# Reshaping a minibinder against a Roseobacteraceae toxin

A tryptophan stood out on one helix of the target, a toxin from Roseobacteraceae, offering a broad aromatic surface with aspartates close by. The starting design, a 65-residue minibinder, laid its first helix across this site. All structures and binding effects described here were inferred by computation, and none was measured.

Target sequence, possibly a single domain of the toxin: MSRVTFSPAAAADMDAIWDYTVNEWGADQADRYTDDIRDVCISLARGEKRGRIVDVREGYLKHAVGRHLVFFRSTDTGIEVIRILHQSMDVGRHL

Starting binder sequence: MSKKEKLKKAKAYWKFRQMLALNELSESQVDEVKELVEKMENGEIEAAFFSKEDLEAFKEIIKNL

Co-folded model of the target and the binder:
Amino acid sequence: MSRVTFSPAAAADMDAIWDYTVNEWGADQADRYTDDIRDVCISLARGEKRGRIVDVREGYLKHAVGRHLVFFRSTDTGIEVIRILHQSMDVGRHL
Amino acid sequence: MSKKEKLKKAKAYWKFRQMLALNELSESQVDEVKELVEKMENGEIEAAFFSKEDLEAFKEIIKNL
């Protein structure tokens, strides 16, 4: 019924988040944090959570999880995650 | 096993967990995950990185692929 698809850039973002979190707080915390991000994506795809409009890119939505923002768009079957960026990053340069 | 080797295994495992949860696995990767789950259920692989809850979650995800 609902699918979550990661763009190549979003998949790389998740990889980098795990690596950073492992280096800072260990593998258990990295697993938990990235699981939280994944679970939010699943909830967005199911319609259990709603994104907010992204002013700088028509058709994009965002939703916060931890210290990151999930940027995504709706698809016929769920969502496509475009990027997962730290909330301190310049959205316009990374989208 | 060294710290470096443990970390490599943890990351590989993490990657499989994310791919499986998001239904992004190839047919060969699905077979590999199913084999891994079977080995853990049979006690053939140490469950150092898996709980009973994690194992049941993997089985449920595999059912929906």

In each trial, a script made substitutions in the best design so far, called the parent, and the variant was compared with that parent. Target residues are always labelled as such, and all others belong to the binder.

## Trial 1: K11Y

K11, in the first helix, formed salt bridges with target D15 and D19 while resting against target W18. Replacing it with tyrosine was predicted to be damaging, and the starting design remained the parent.

The variant could not be placed reliably on the target, so its contacts were unknown. Lysine combines a hydrocarbon stem that can lie on a ring with a positive tip that can pair with acids. Tyrosine probably fell short because it lacks that charge.

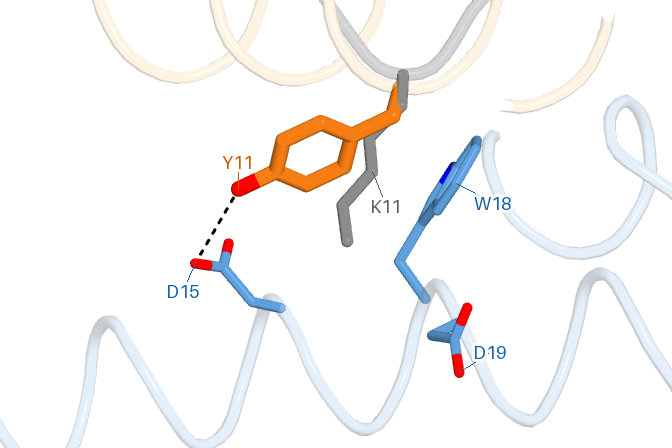
K11Y near target D15, W18 and D19, with the old side chain in gray, the new one in orange and target residues in blue. In every panel, a dashed line is a polar contact in that particular model; some don't hold up in repeat predictions, and the text doesn't count them.

## Trial 2: K9L and S26E

Neither K9 in the first helix nor S26 in a loop had a consistent contact with the target. With leucine and glutamate in their places, the design was a better predicted binder and became the parent.

The new side chains made no steady contacts either, leaving the gain unexplained at the interface. An effect on the binder's own fold was possible, but neither substitution could be credited separately.

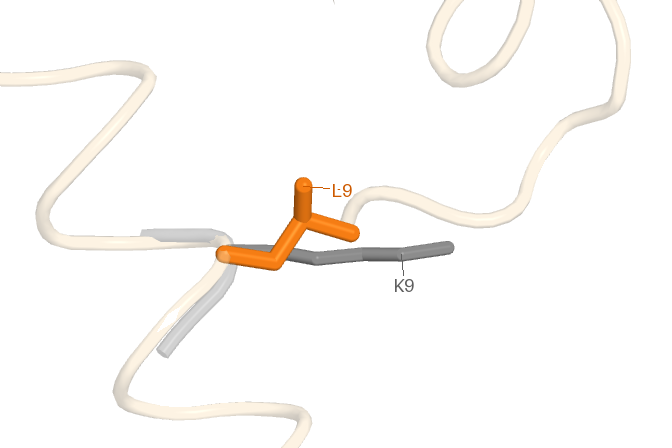
K9L, with no target residue near enough to be drawn.

## Trial 3: K11L and A48K

In this parent, K11 lay against target W18 and D19 and formed a salt bridge with the latter, while the loop residue A48 grazed target D28. Together, the substitutions were predicted to be severely damaging and were dropped.

No dependable binding arrangement emerged. Leucine can cover an aromatic ring but cannot pair with aspartate, which suggested the same weakness as tyrosine, although the lysine at position 48 may have contributed.

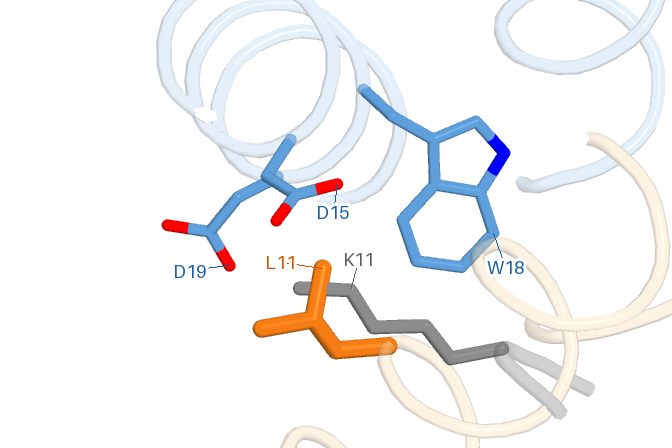
K11L beside target D15, W18 and D19.

## Trial 4: L7V and K11L

K11L again removed the lysine that touched target W18 and D19. This time it came with valine in place of L7, a first-helix residue that brushed target W18 and V22. The result was a far poorer predicted binder, and the parent stood.

The variant's position on the target was uncertain. K11L had now fared badly with different partners, making lost charge a plausible common cause. Valine also suits helices less well than leucine and may have added a cost.

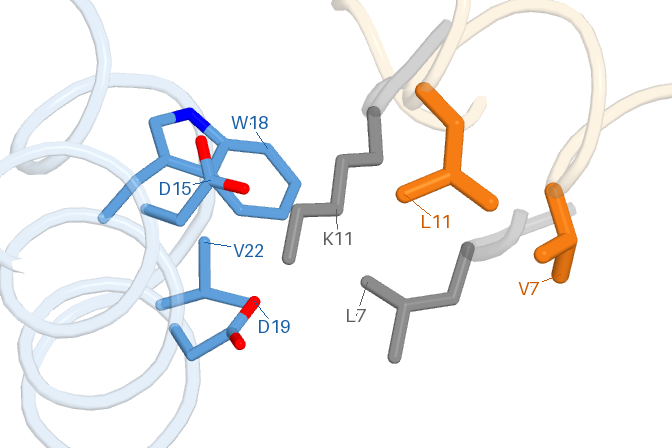
K11L and L7V, overlaid on the parent's pose, with target D15, W18, D19 and V22.

## Trial 5: A48I

The loop alanine that lightly touched target D28 was exchanged for the bulkier isoleucine. This substitution was predicted to be advantageous and was carried forward.

I48 had no persistent target contact in this model, but W14 in the first helix gained packing against target D31. The larger side chain may have helped indirectly, by adjusting how the binder sat on the site.

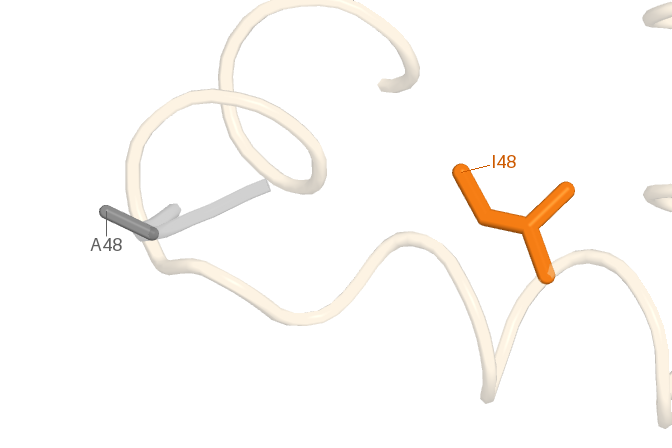
A48I, with the old binder laid onto the new pose and no target residue close enough to show.

## Trial 6: K11L and Q18E

K11 rested on target W18 and paired with target D19, and Q18, two turns along the helix, hydrogen-bonded to target D35 and R38. Changing them to leucine and glutamate gave a much poorer predicted binder, which was set aside.

The modelled complex was too uncertain to interpret. Beyond the loss of lysine's charge, glutamate would have put a negative group beside target D35. Both changes plausibly clashed with the acidic character of the site.

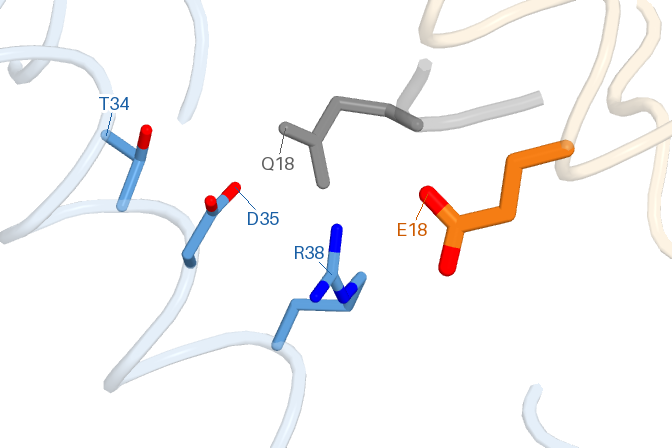
Q18E, superimposed on the parent's pose, near target T34, D35 and R38.

## Trial 7: W14Y and Q18A

W14 sat at the center of the interface, touching target M14, D15, W18, D31 and T34 and hydrogen-bonding to that threonine. Q18 bonded to target D35 and R38. Substituting tyrosine and alanine was predicted to be highly damaging, so neither was kept.

No trustworthy pose was found. Tyrosine's smaller ring probably could not fill the space of tryptophan, and alanine has no side-chain group for hydrogen bonding. The trial could not separate these losses.

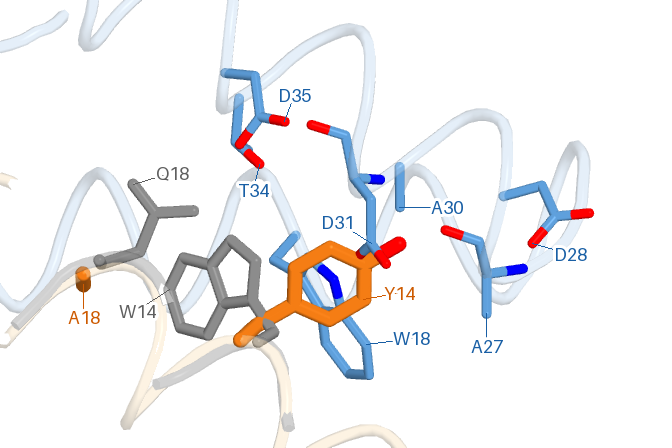
W14Y and Q18A, laid onto the parent's pose, with target residues including W18, D31, T34 and D35.

## Trial 8: A10Q and R17Y

Within the first helix, A10 touched target W18, and R17 formed salt bridges with target D31 and D35 despite the nearby positive charge of target R38. The variant with glutamine and tyrosine was a far poorer predicted binder, and the parent was retained.

Its contacts could not be assigned with confidence. Removing arginine's charge from between the aspartates was a likely cause, though a polar glutamine against the target's tryptophan may also have mattered.

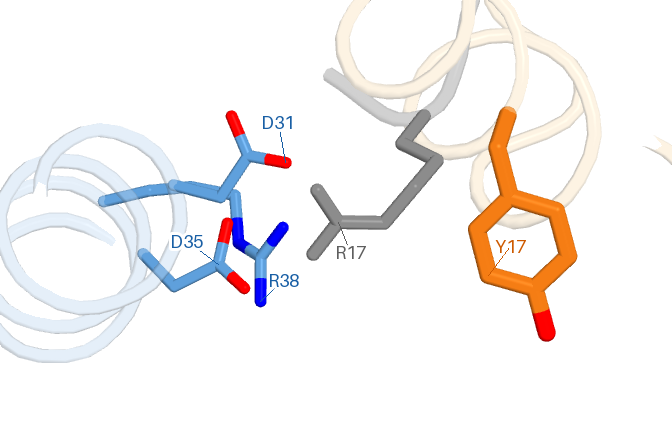
R17Y, overlaid on the parent's pose, beside target D31, D35 and R38.

## Trial 9: L7K and A57F

L7 now packed against target W18, whereas A57 in the third helix had no regular contact with the target. Lysine and phenylalanine at these positions were predicted to be strongly damaging and were discarded.

The variant had no well-defined placement. Lysine may have weakened the nonpolar cover over target W18, or the large phenylalanine may have disturbed the binder's fold.

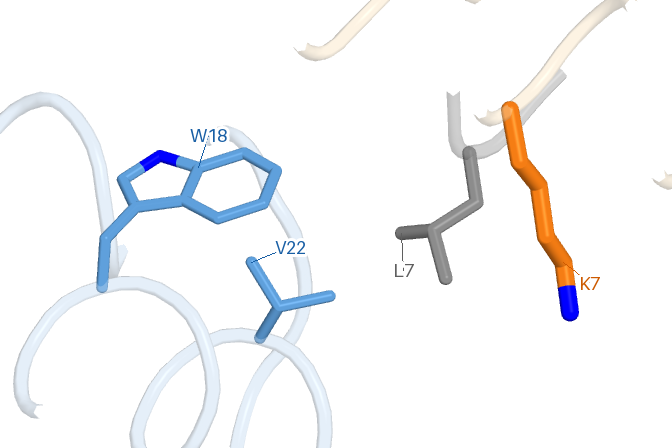
L7K, placed on the parent's pose, near target W18 and V22.

## Trial 10: E24G

E24 lay in the loop after the first helix and made no steady contact with the target. Glycine there produced a better predicted binder, which became the new parent.

G24 did not engage the target either, but K11 regained its salt bridge with target D15, and F49 came to rest against target A11. A more flexible loop may have let the binder settle differently. Shedding a negative charge could also have eased its approach to an acidic surface.

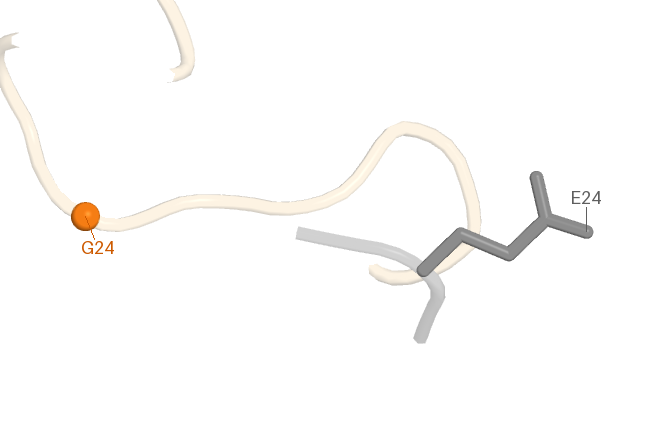
E24G, with the old binder superimposed on the new pose and no target residue within drawing range.

## Trial 11: K15P and A21S

K15 formed a salt bridge with target D15, and A21, farther along the same helix, lay against target R38. Introducing proline and serine was predicted to be very damaging, and the parent was unchanged.

No reliable complex was obtained. Proline was the likelier culprit on chemical grounds, since it removes the charge and interrupts a helix's backbone hydrogen bonds, but serine was not tested alone.

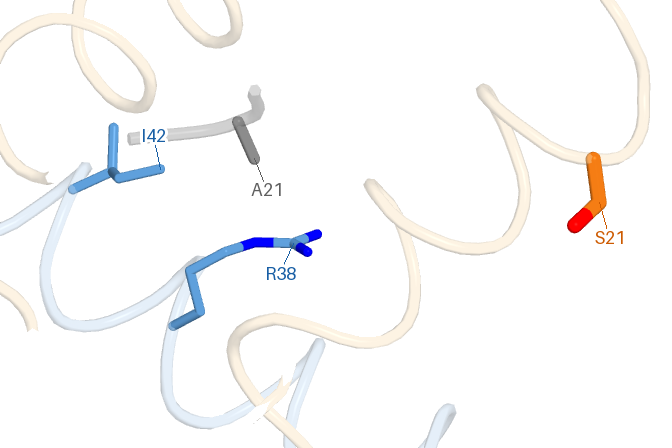
A21S, laid onto the parent's pose, with target R38 and I42.

## Trial 12: K11M and L22F

K11 bridged target D15 and D19 alongside target W18. L22, near the end of the first helix, nestled among target V4, F6, R38 and I42. Methionine and phenylalanine made a much poorer predicted binder and were not adopted.

How this variant would sit remained unresolved. Methionine resembles lysine in length and flexibility but is neutral, so the result again fitted a need for charge at position 11. Phenylalanine may also have crowded the patch that held leucine.

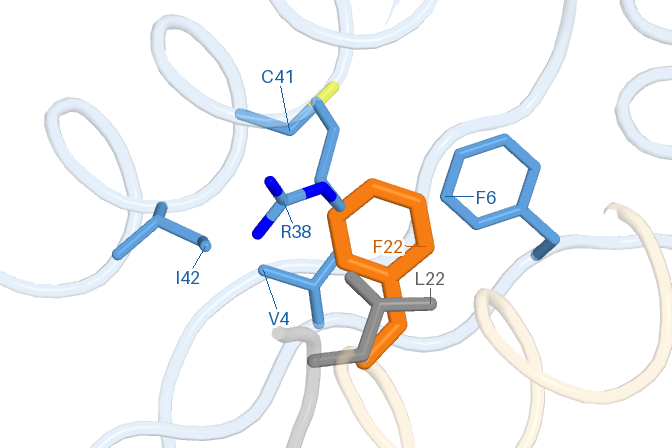
L22F among target V4, F6, R38, C41 and I42.

## Trial 13: R17I

R17 leaned on target D31 and formed salt bridges with target D31 and D35, close to target R38. Isoleucine in its place was predicted to be severely damaging, so arginine stayed.

Although the variant gave no dependable pose, this single substitution isolated the importance of position 17. A short, branched, neutral side chain could not pair with the aspartates, and that loss apparently outweighed any relief from repulsion by target R38.

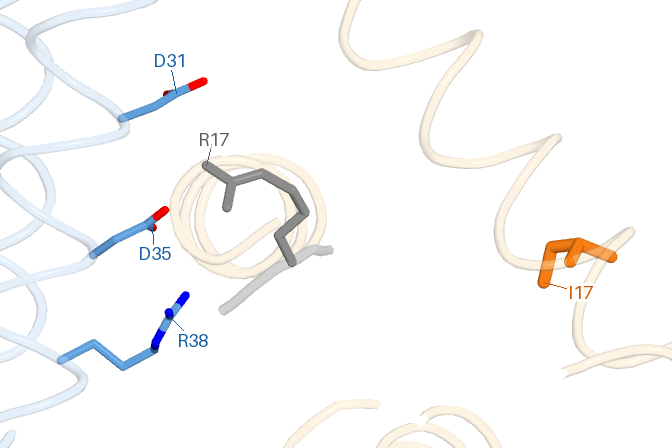
R17I, superimposed on the parent's pose, near target D31, D35 and R38.

## Trial 14: L22I

The leucine touching target V4, F6, R38 and I42 was swapped for its isomer, isoleucine. The substitution was predicted to be tolerated, with essentially no change, and the parent kept L22.

I22 packed only against target F6. Since the narrower contact cost little, a medium-sized nonpolar side chain reaching that ring may have been sufficient.

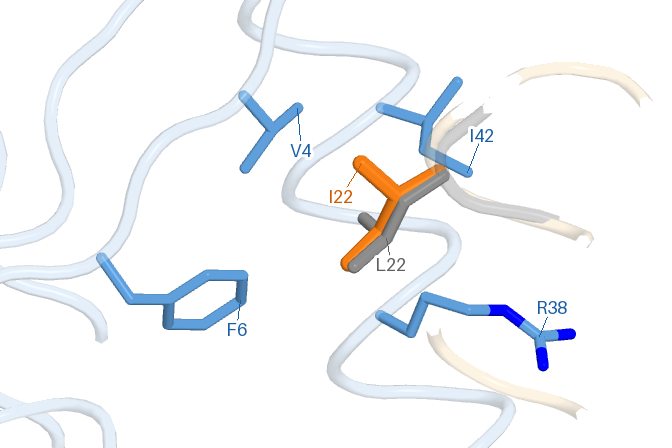
L22I with target V4, F6, R38 and I42.

## Trial 15: A10L and V33A

A10 presented its methyl group to target W18, while V33 in the second helix had no consistent target contact. Enlarging the first and trimming the second was predicted to be advantageous, and both substitutions entered the parent.

L10 still packed against target W18, and A33 remained out of steady contact. Leucine may have covered the ring more fully than alanine, but its contribution could not be separated from that of V33A.

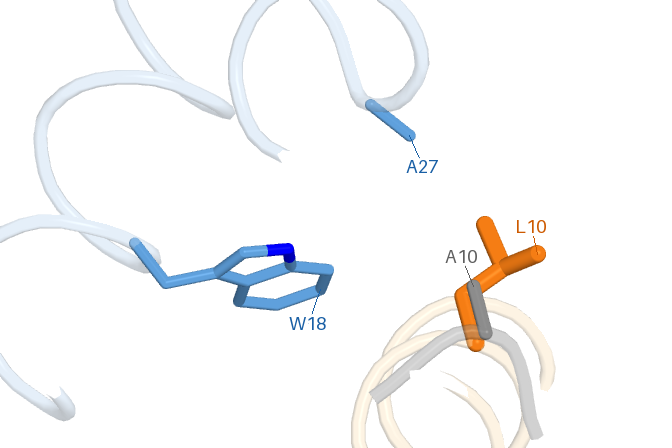
A10L beside target W18 and A27.

## Trial 16: R17K

R17, still lying against target D31 and paired with target D31 and D35, was changed to lysine, which is also positive. The variant was a poorer predicted binder and was not carried forward.

K17 kept the salt bridge to target D31 but lost the packing there and the bridge to target D35. W14 also lost its contact with target D15. Charge alone therefore seemed insufficient, and arginine's longer reach and broad guanidinium group probably let it span the aspartates.

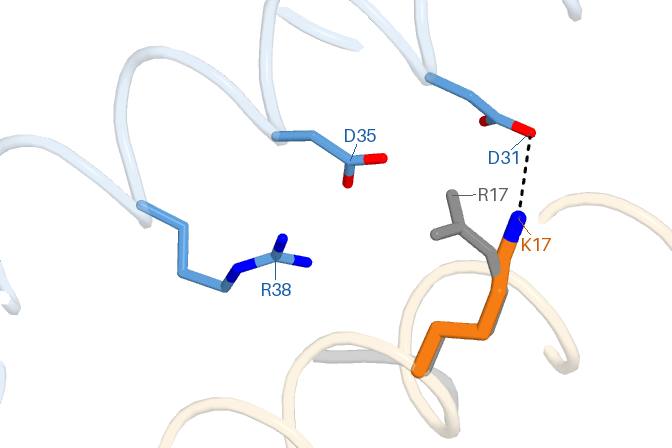
R17K near target D31, D35 and R38.

## Trial 17: I48A

I48, which by now packed against target P8, was returned to the original alanine. The reversion was predicted to be tolerated, leaving the design about level with the parent, which retained isoleucine.

A48 only skimmed target F6 and A11, and K11 lost its salt bridge with target D15. These contacts did not explain the even result. The earlier benefit of isoleucine may have depended on the rest of the sequence, which had since changed.

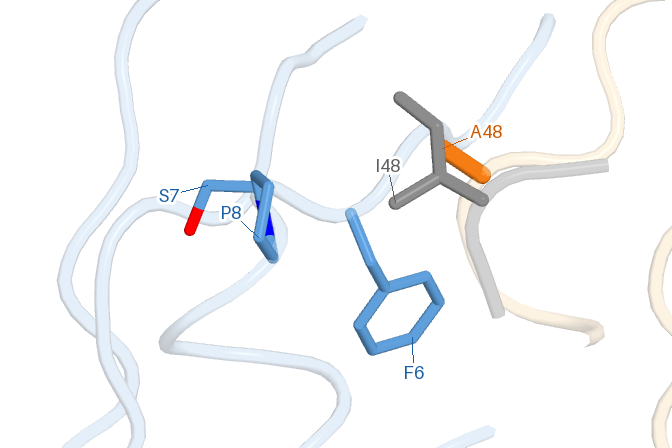
I48A with target F6, S7 and P8.

## The resulting design

The best design was the one made in trial 15, carrying K9L, A10L, E24G, S26E, V33A and A48I. It was a far better predicted binder than the starting design, and its interface was modelled with confidence.

Final binder sequence: MSKKEKLKLLKAYWKFRQMLALNGLEESQVDEAKELVEKMENGEIEAIFFSKEDLEAFKEIIKNL

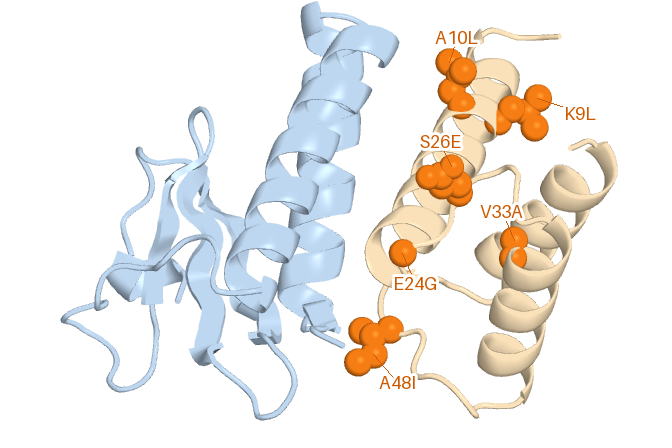
The whole final complex, with the target in pale blue, the binder in pale orange and side chains that differ from the start as orange spheres.

## What this target wants from a binder

The predictions favored a helix that combined nonpolar packing with well-placed positive charge. At its center, W14 lay against target M14, D15 and W18 and hydrogen-bonded to target T34. K11 paired with target D15 and D19, K15 with target D15, and R17 with target D31 and D35, while the neutral amide of Q18 bonded to target D35 and R38. The clearest evidence supported lysine at position 11 and arginine at position 17, since positions 14, 15 and 18 were changed only in pairs.

Around this core, the models favored nonpolar side chains: leucine at position 10 against target W18, alanine at 21 against target R38, and leucine or isoleucine at 22 against target F6. In the loop, F49 packed against target A11 and M14, and position 48 ultimately accepted isoleucine or alanine. Several predicted gains came from positions without steady target contact, so such positions deserved attention too.

The predictions argued against neutral residues at positions 11 and 17, and even against shortening R17 to lysine. Less certainly, because the evidence came from paired substitutions, they disfavored a smaller ring at 14, an acid or alanine at 18, a bulky aromatic at 22 and proline within the binding helix.